A nanobody against an HTH LytTR-type domain-containing protein, substitution by substitution

The target is an HTH LytTR-type domain-containing protein from Cytophagales, and the sequence shown may be one domain of it.

Target sequence: MNHFSLSQHPGVHIGAHTRVQITEIVYCEGDRNYTHVHFVRRPKLTLSVTMRVLHERLGEQGFLRISRSAVVNLDYIAHYDSRQVILRNGLALPIARRRRKQVQSALESIF

Starting nanobody sequence: QVQLQESGGGLVQPGGSLRLSCAASGFTSSILLYRWYRQAPGEEREFVAFIVSDTGVTNYADSVKGRFTISRDNGKNTLYLQMNSLKPEDTAVYFCVAQFPGGLFSWGQGTQVTVSS

The two are predicted to dock like this:
């Protein structure tokens, strides 16, 4: 059986005719009805989609929602505790109080 | 296959020092960052420190700040943990961990550190 693998073209269409590699995305930030996508090496991109929709497009595998306003690429989490995740660039992002148990459980299953 | 091998553990008096090493080999992708964890008998595994491979950014658990220093050899794929002012509560098995793209991790087998008078 022949099948077409998207892994040879590791990228996701996220909107605005933009294809990005999953490895370029650090985290996504929600702002009302917009989502800001923060990248390693390029300017942030603002999309007119909700955080939920964008998280679904990215594939929930590999990304973790830690608050109403943040979804983080697991490859960029360097450390976490009960209150925050710390990214590889030193940025600390708070974990929403009501998500702390869920987020810690998810991270413990990976780490 | 990726191999991580820790060394430098042992028995030391309170206030003493040890330097742990972790040699990484057998990998084909870039290591994103290294971590040290530790686990005492009957306790959960505890984060100690991390260092980001390309930037050198470091972070430490509060319990070890000012006493422990994580570092790497330039170009040798060797990770170090310098442990100074050791206390009995630092007694644990220390693990080296390397993180790779795609949520992949490799763990060493651990090295025992015992701080006792």

Everything said here about structure and binding comes from computation, not from laboratory measurement. Residues are numbered sequentially along each chain, not by an antibody scheme.

The L32F, F50D variant of the binder is predicted to lose affinity relative to the starting nanobody, which serves as the first reference. Position 32 lies in CDR1 and position 50 in CDR2. One substitution swaps an aliphatic side chain for an aromatic one, and the other swaps an aromatic for a negative charge. Neither the reference nor the variant has a reliably modelled pose, so no contact can explain the loss, and the two effects cannot be separated. The reference stays.

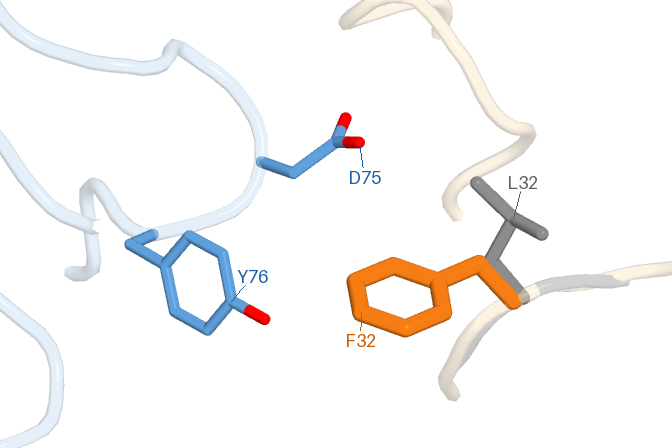
Close-up of L32F, with the old side chain in gray, the new one in orange and the target's Asp75 and Tyr76 in blue; the old binder is laid onto the new pose. Only one of the repeated predictions is pictured each time, with dashes for its possible hydrogen bonds; a bond that most other predictions lack is treated as absent in the text.

Binding to the target after V52Y is predicted to be reduced, tentatively. Val52 is a small hydrophobic residue in CDR2, and tyrosine is much larger and carries a hydroxyl. The pose is still too uncertain to say what either side chain meets on the target, so the cause stays open. The starting nanobody remains the reference.

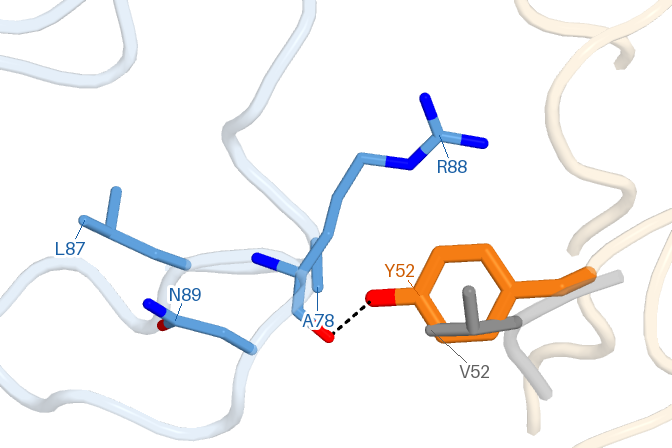
Close-up of V52Y, with the target's Ala78, Leu87, Arg88 and Asn89.

Here G103L, in CDR3, is examined. Binding to the target is predicted to be greatly enhanced by it. The model now settles into a confident pose, in which the binder's Leu103 rests against the target's Leu74 and Ile110 while its backbone hydrogen-bonds to Asp75. Glycine has no side chain to offer, so a likely reason is that leucine supplies a hydrophobic group where the target is hydrophobic too. The G103L variant becomes the new reference.

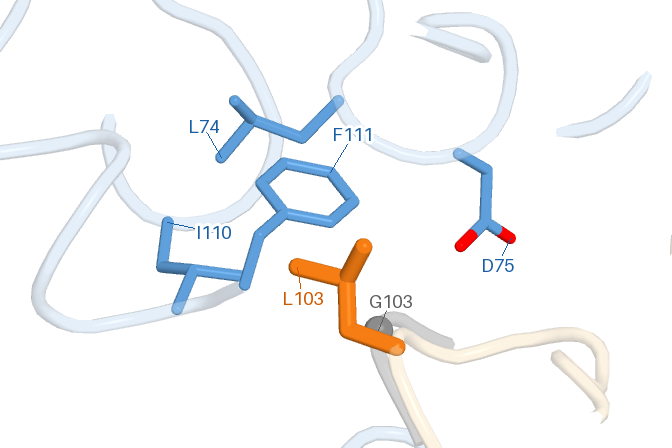
Close-up of G103L, with the target's Leu74, Asp75, Ile110 and Phe111.

Adding R35F and V57I together to the binder should, by prediction, make binding much weaker. In the reference, the side chain of Arg35, in CDR1, hydrogen-bonds to the backbone of the target's Ile77 and Ala78 and lies against Phe111. Val57, in CDR2, only grazes Arg88. With both changed, the confident pose is gone. Phenylalanine cannot form arginine's hydrogen bonds, which may matter here, but this pair alone does not show which substitution is responsible. The reference is kept.

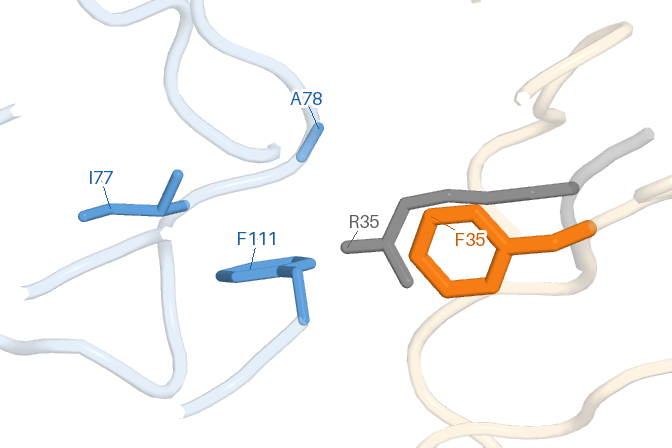
Close-up of R35F from the variant that also carries V57I, with the target's Ile77, Ala78 and Phe111.

Judged against the reference, the R35F variant's predicted hold on the target is much looser. This is the previous variant without V57I, so R35F is enough by itself to bring a large predicted loss. The pose again becomes unreliable. Phenylalanine could in principle still sit against the target's Phe111, but it has no polar group for the backbone of Ile77 and Ala78, a plausible source of the damage. The reference does not change.

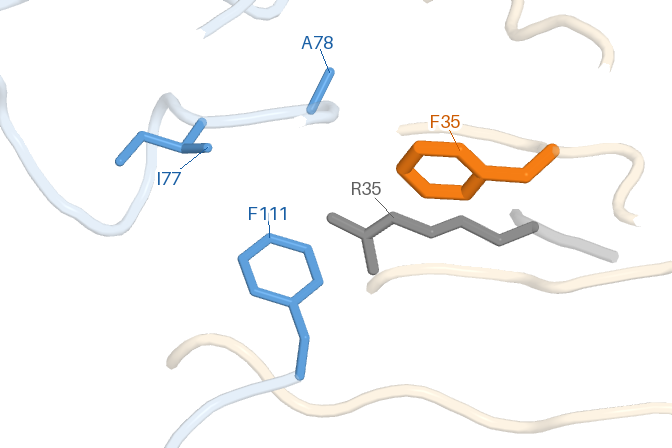
Close-up of R35F as a single substitution, with the target's Ile77, Ala78 and Phe111.

The Q99G variant of the binder is predicted to lose a great deal of affinity. Gln99, in CDR3, makes only light contact with the target's Leu74, Asp75, Ile77 and Phe111, yet without its side chain the model no longer finds a dependable pose. Such slight contacts hardly account for so large an effect. Glycine is also more flexible than glutamine, so a less settled loop may contribute. The reference stands.

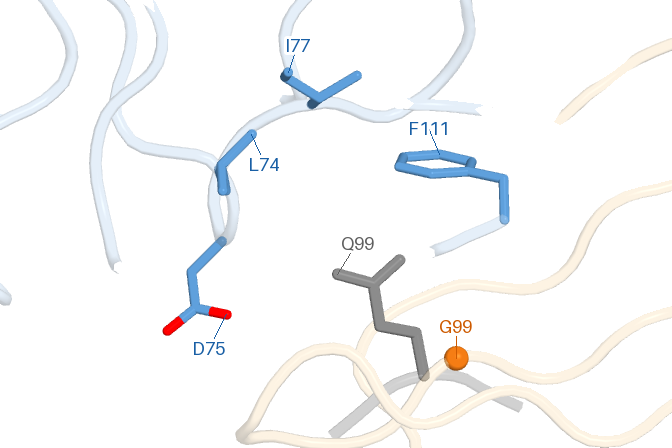
Close-up of Q99G, with the target's Leu74, Asp75, Ile77 and Phe111.

Binding to the target after L32V and N59T is predicted to be reduced, tentatively. Leu32, in CDR1, lies against the target's Arg88, and the smaller valine still does. Asn59, in CDR2, lightly touches His79 and Ile86, while threonine keeps only the touch on Ile86. The smaller side chain at 32 may cover less of the target, but the contacts change little and the two substitutions cannot be told apart. The reference is retained.

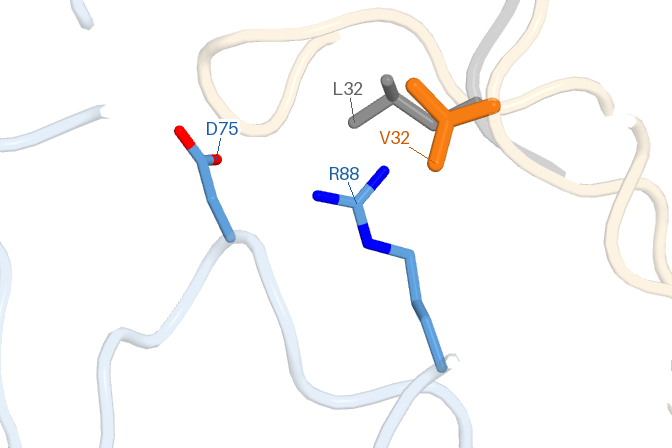
Close-up of L32V, with the target's Asp75 and Arg88.

Here L103P is examined. Binding to the target is predicted to be diminished by it. Proline still rests against the target's Leu74 and Ile110, as Leu103 did, but the backbone hydrogen bond to Asp75 disappears, and so does the one from the side chain of Arg35 to the backbone of Ile77. Proline's ring restricts the backbone, which probably disturbs this part of CDR3. Leucine stays in the reference.

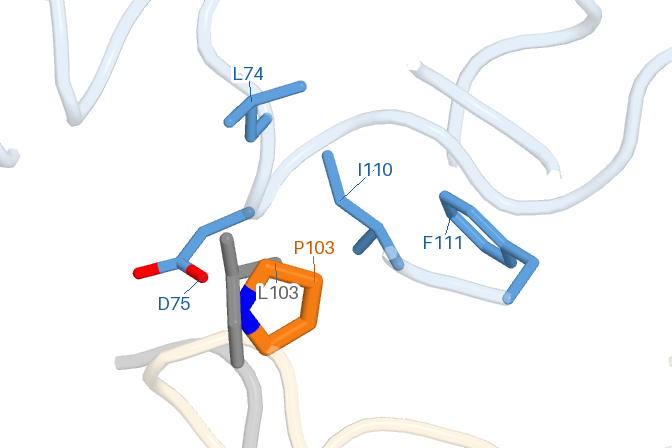
Close-up of L103P, with the target's Leu74, Asp75, Ile110 and Phe111.

Adding L32N to the binder should, by prediction, make binding no different. Leu32 lies against the target's Arg88. Asparagine does so as well, and its side chain adds a hydrogen bond to that arginine. The new polar contact may simply offset the hydrophobic surface given up with leucine. With no predicted gain, the reference is unchanged.

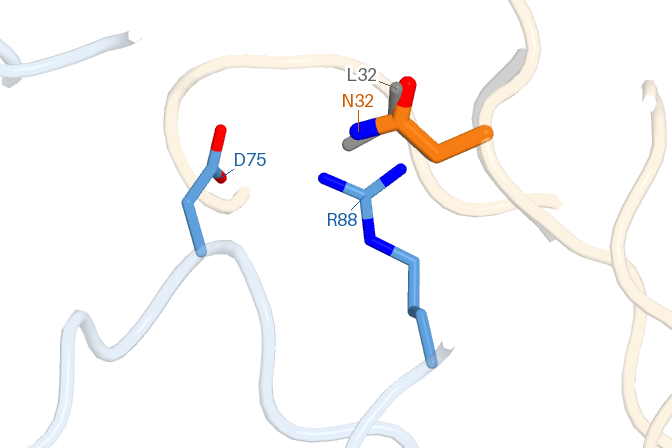
Close-up of L32N, with the target's Asp75 and Arg88.

Judged against the reference, the F105Y variant's predicted hold on the target is much looser. Phe105, in CDR3, sits against the target's Ile110 and Phe111, and tyrosine keeps both contacts. Elsewhere the binder even gains some: Asn59 against Ile86, and a side-chain hydrogen bond from Gln99 to the backbone of Asp75. The contacts therefore do not explain the loss. One possibility is that tyrosine's added hydroxyl is poorly placed beside two hydrophobic residues. The reference keeps its phenylalanine.

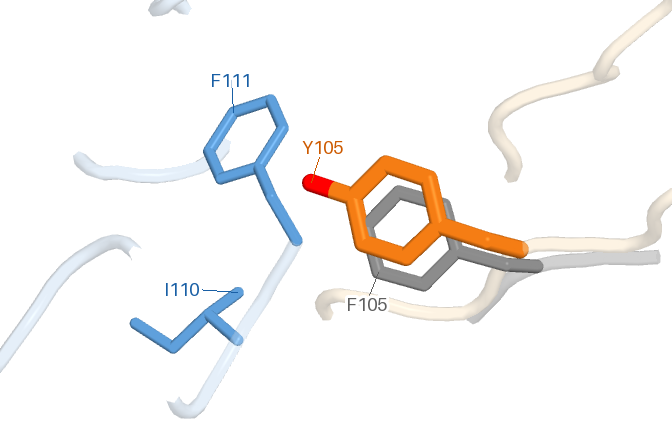
Close-up of F105Y, with the target's Ile110 and Phe111.

The F50Y, V52Q variant of the binder is predicted to lose affinity. Both positions are in CDR2. Phe50 lies against the target's Ala78, His79 and Ile86, and tyrosine loses the contact with Ile86. Val52 lies against Arg88, and glutamine does too, while its side chain adds a hydrogen bond to the backbone of Arg88. That extra bond evidently does not rescue the predicted binding, though the pair leaves the blame unassigned. The reference remains.

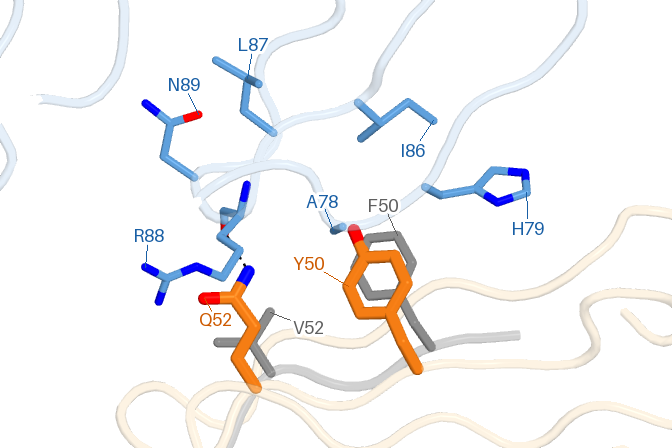
Close-up of F50Y and V52Q, with the target's Ala78, His79, Ile86, Leu87, Arg88 and Asn89.

Binding to the target after R35F and G102S is predicted to be greatly reduced, and the pose is no longer reliable. In the reference, Arg35 makes its two hydrogen bonds and lies against Phe111, while the backbone of Gly102, in CDR3, hydrogen-bonds to the target's Asp75. R35F alone already brings a large predicted loss, again consistent with the missing polar group, so nothing definite can be learned about G102S. The reference is carried on.

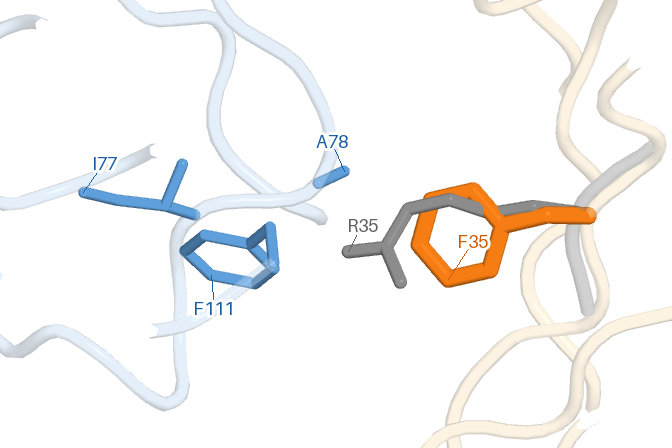
Close-up of R35F from the variant that also carries G102S, laid onto the earlier design's pose, with the target's Ile77, Ala78 and Phe111.

Here L33V and L103W are examined together. Binding to the target is predicted to be greatly diminished by them. Val33, in CDR1, keeps leucine's contacts with the target's Ala78 and Arg88. Trp103 keeps Leu74 and the backbone bond to Asp75, but trades Ile110 for Ile77 and Leu107. Leu32 now meets Asp75, Tyr37 meets Phe111, and the side chain of Gln99 bonds to the backbone of Ile77, while Arg35 leaves Phe111. Tryptophan's bulk may force this rearrangement, though L33V could share in the loss. The reference holds.

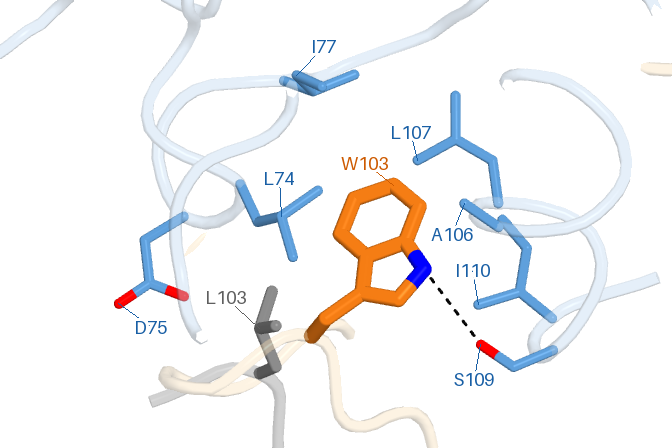
Close-up of L103W, with the target's Leu74, Asp75, Ile77, Ala106, Leu107, Ser109 and Ile110.

Adding R35I to the binder should, by prediction, make binding much weaker. As with phenylalanine at this position, the confident pose is lost, and with it arginine's hydrogen bonds to the backbone of the target's Ile77 and Ala78 and its contact with Phe111. Isoleucine is hydrophobic but, like phenylalanine, has no polar group in its side chain, which may be the common fault. Arg35 stays in the reference.

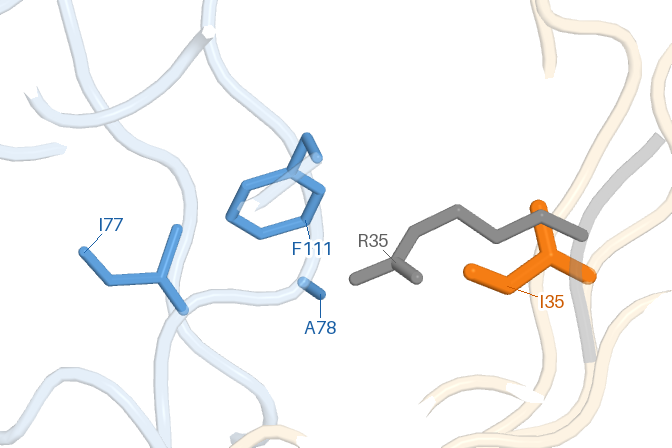
Close-up of R35I, with the target's Ile77, Ala78 and Phe111.

Judged against the reference, the L33H variant's predicted hold on the target is much looser. Leu33 lies against the target's Ala78 and Arg88, and with histidine there the pose becomes unreliable. Histidine is more polar than leucine and can carry a positive charge, which would suit a place beside an arginine poorly. The reference is not replaced.

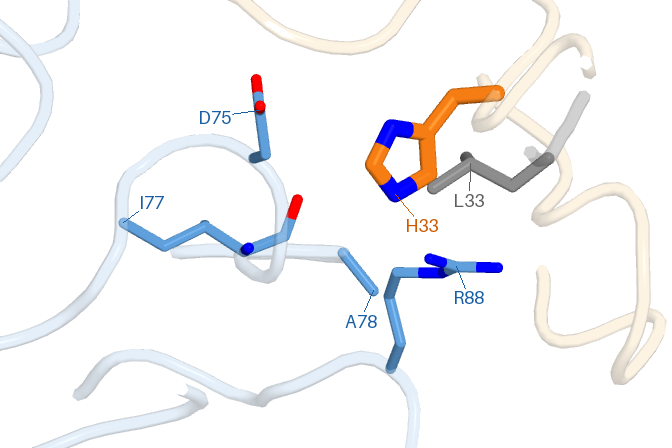
Close-up of L33H, with the target's Asp75, Ile77, Ala78 and Arg88.

The F50V, Q99K variant of the binder is predicted to keep its affinity. Val50 touches only the target's His79, losing Ala78 and Ile86. Lys99 gains a salt bridge with Asp75, a side-chain hydrogen bond to that residue's backbone, and contact with Phe111. Thr55, Val57 and Asn59 also pick up contacts, with Arg88, Gly90 and His79, while Arg35 loses its bond to Ile77. The new charge pairing may be balanced by the losses, but the substitutions were not separated. The reference stays in place.

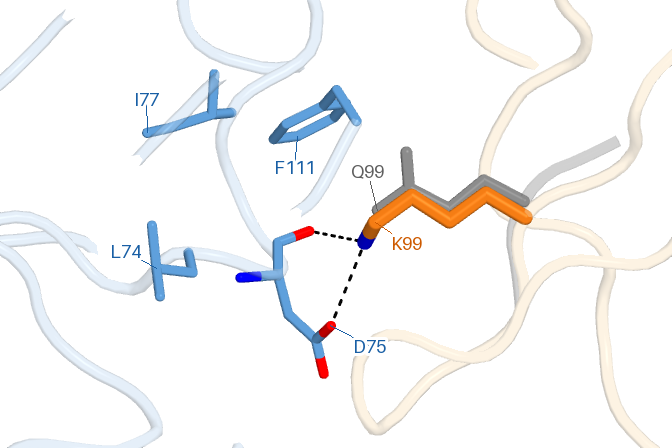
Close-up of Q99K, with the target's Leu74, Asp75, Ile77 and Phe111.

Binding to the target after F50Y is predicted to be improved, tentatively. Tyr50 keeps the contacts with the target's Ala78 and His79 but gives up Ile86, and Leu33 loses its contact with Arg88. Counted this way the interface shrinks, so the contacts do not explain the gain; perhaps a partly polar side chain simply suits this spot better. The result also sheds light on the F50Y, V52Q pair: with F50Y favorable alone, V52Q is the likely source of that predicted loss. F50Y is carried forward in the new reference.

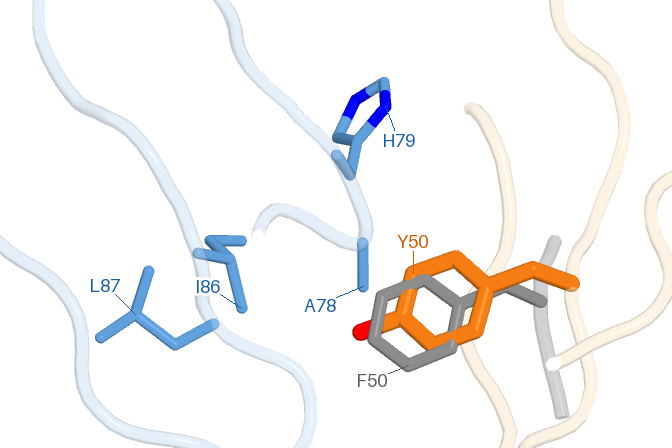
Close-up of F50Y, with the target's Ala78, His79, Ile86 and Leu87.

Here L33P and F100W are examined together. Binding to the target is predicted to be greatly diminished by them. Leu33 now lies against the target's Ala78, whereas proline lies against Arg88 instead. Position 100, in CDR3, only brushes Asp75, with phenylalanine or tryptophan alike. Proline's rigidity may distort CDR1, though F100W cannot be cleared. The reference, with Tyr50, is kept.

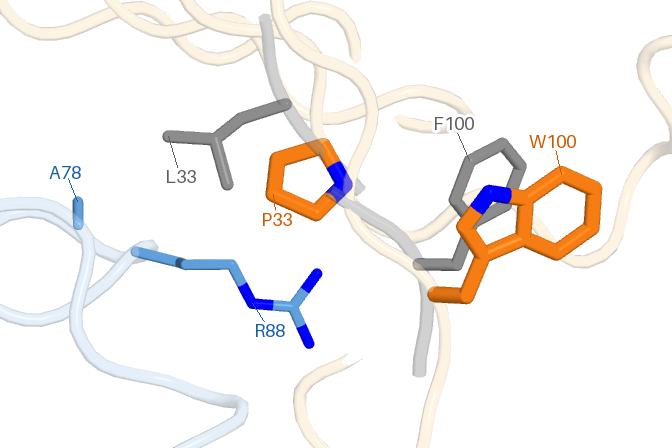
Close-up of L33P and F100W, with the target's Ala78 and Arg88.

Adding Y50N and V57I to the binder should, by prediction, make binding tighter. Asn50 replaces tyrosine's contacts with Ala78 and His79 by a side-chain hydrogen bond to the backbone of Ala78. Ile57 rests against Asn89, where valine had no steady contact. Leu33 regains Arg88, Asn59 meets His79, and Leu103 reaches Phe111. In exchange, Arg35 loses both hydrogen bonds and Phe105 loses Ile110. A new polar contact and a larger hydrophobic side chain may both help, but neither can be credited alone. This variant becomes the reference.

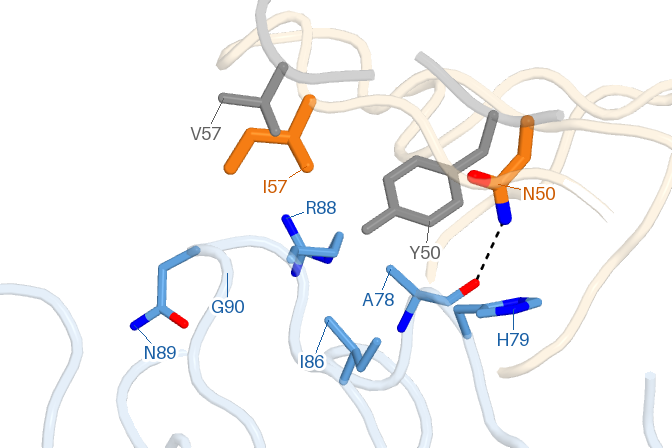
Close-up of Y50N and V57I, with the target's Ala78, His79, Ile86, Arg88, Asn89 and Gly90.

That last variant is the overall best, with a large predicted improvement over the starting nanobody. It differs from the start by G103L, V57I and asparagine in place of Phe50.

Final nanobody sequence: QVQLQESGGGLVQPGGSLRLSCAASGFTSSILLYRWYRQAPGEEREFVANIVSDTGITNYADSVKGRFTISRDNGKNTLYLQMNSLKPEDTAVYFCVAQFPGLLFSWGQGTQVTVSS

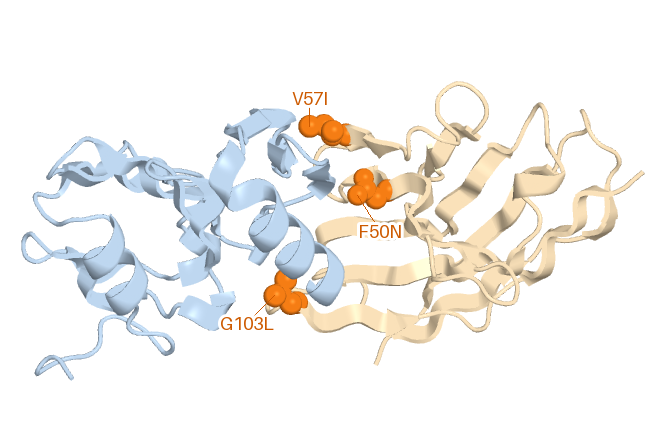
The whole final complex, with the target in pale blue, the binder in pale orange and the side chains that differ from the start as orange spheres.

What the predictions favor for this target is a hydrophobic core with a few well-placed polar contacts. In CDR3, position 103 wants leucine, which meets the target's Leu74, Ile110 and Phe111; proline is predicted to be worse there, and tryptophan did badly in a pair. Phe105 is best left alone, since even one added hydroxyl is predicted to be costly. Gln99 should not become glycine; lysine appears tolerable, though it was tried only alongside F50V.

In CDR1, Arg35 should stay, because neither phenylalanine nor isoleucine replaces it. Its hydrogen bonds are not indispensable in every context, however, as the final model keeps only its contact with Phe111. Leu33 also looks worth keeping: histidine is predicted to be much worse, and valine and proline appeared only in poor pairs. Position 32 is more forgiving, with asparagine predicted to match leucine beside Arg88.

In CDR2, position 50 accepts polar side chains: tyrosine is favored over phenylalanine, and asparagine did well together with V57I. Aspartate fared poorly there, but only in a pair tested before the pose was clear. Val52 should remain small and hydrophobic against Arg88. Isoleucine at 57 is promising but not proven alone, and it did not offset the loss of Arg35. More broadly, an added hydrogen bond or salt bridge does not guarantee a predicted gain.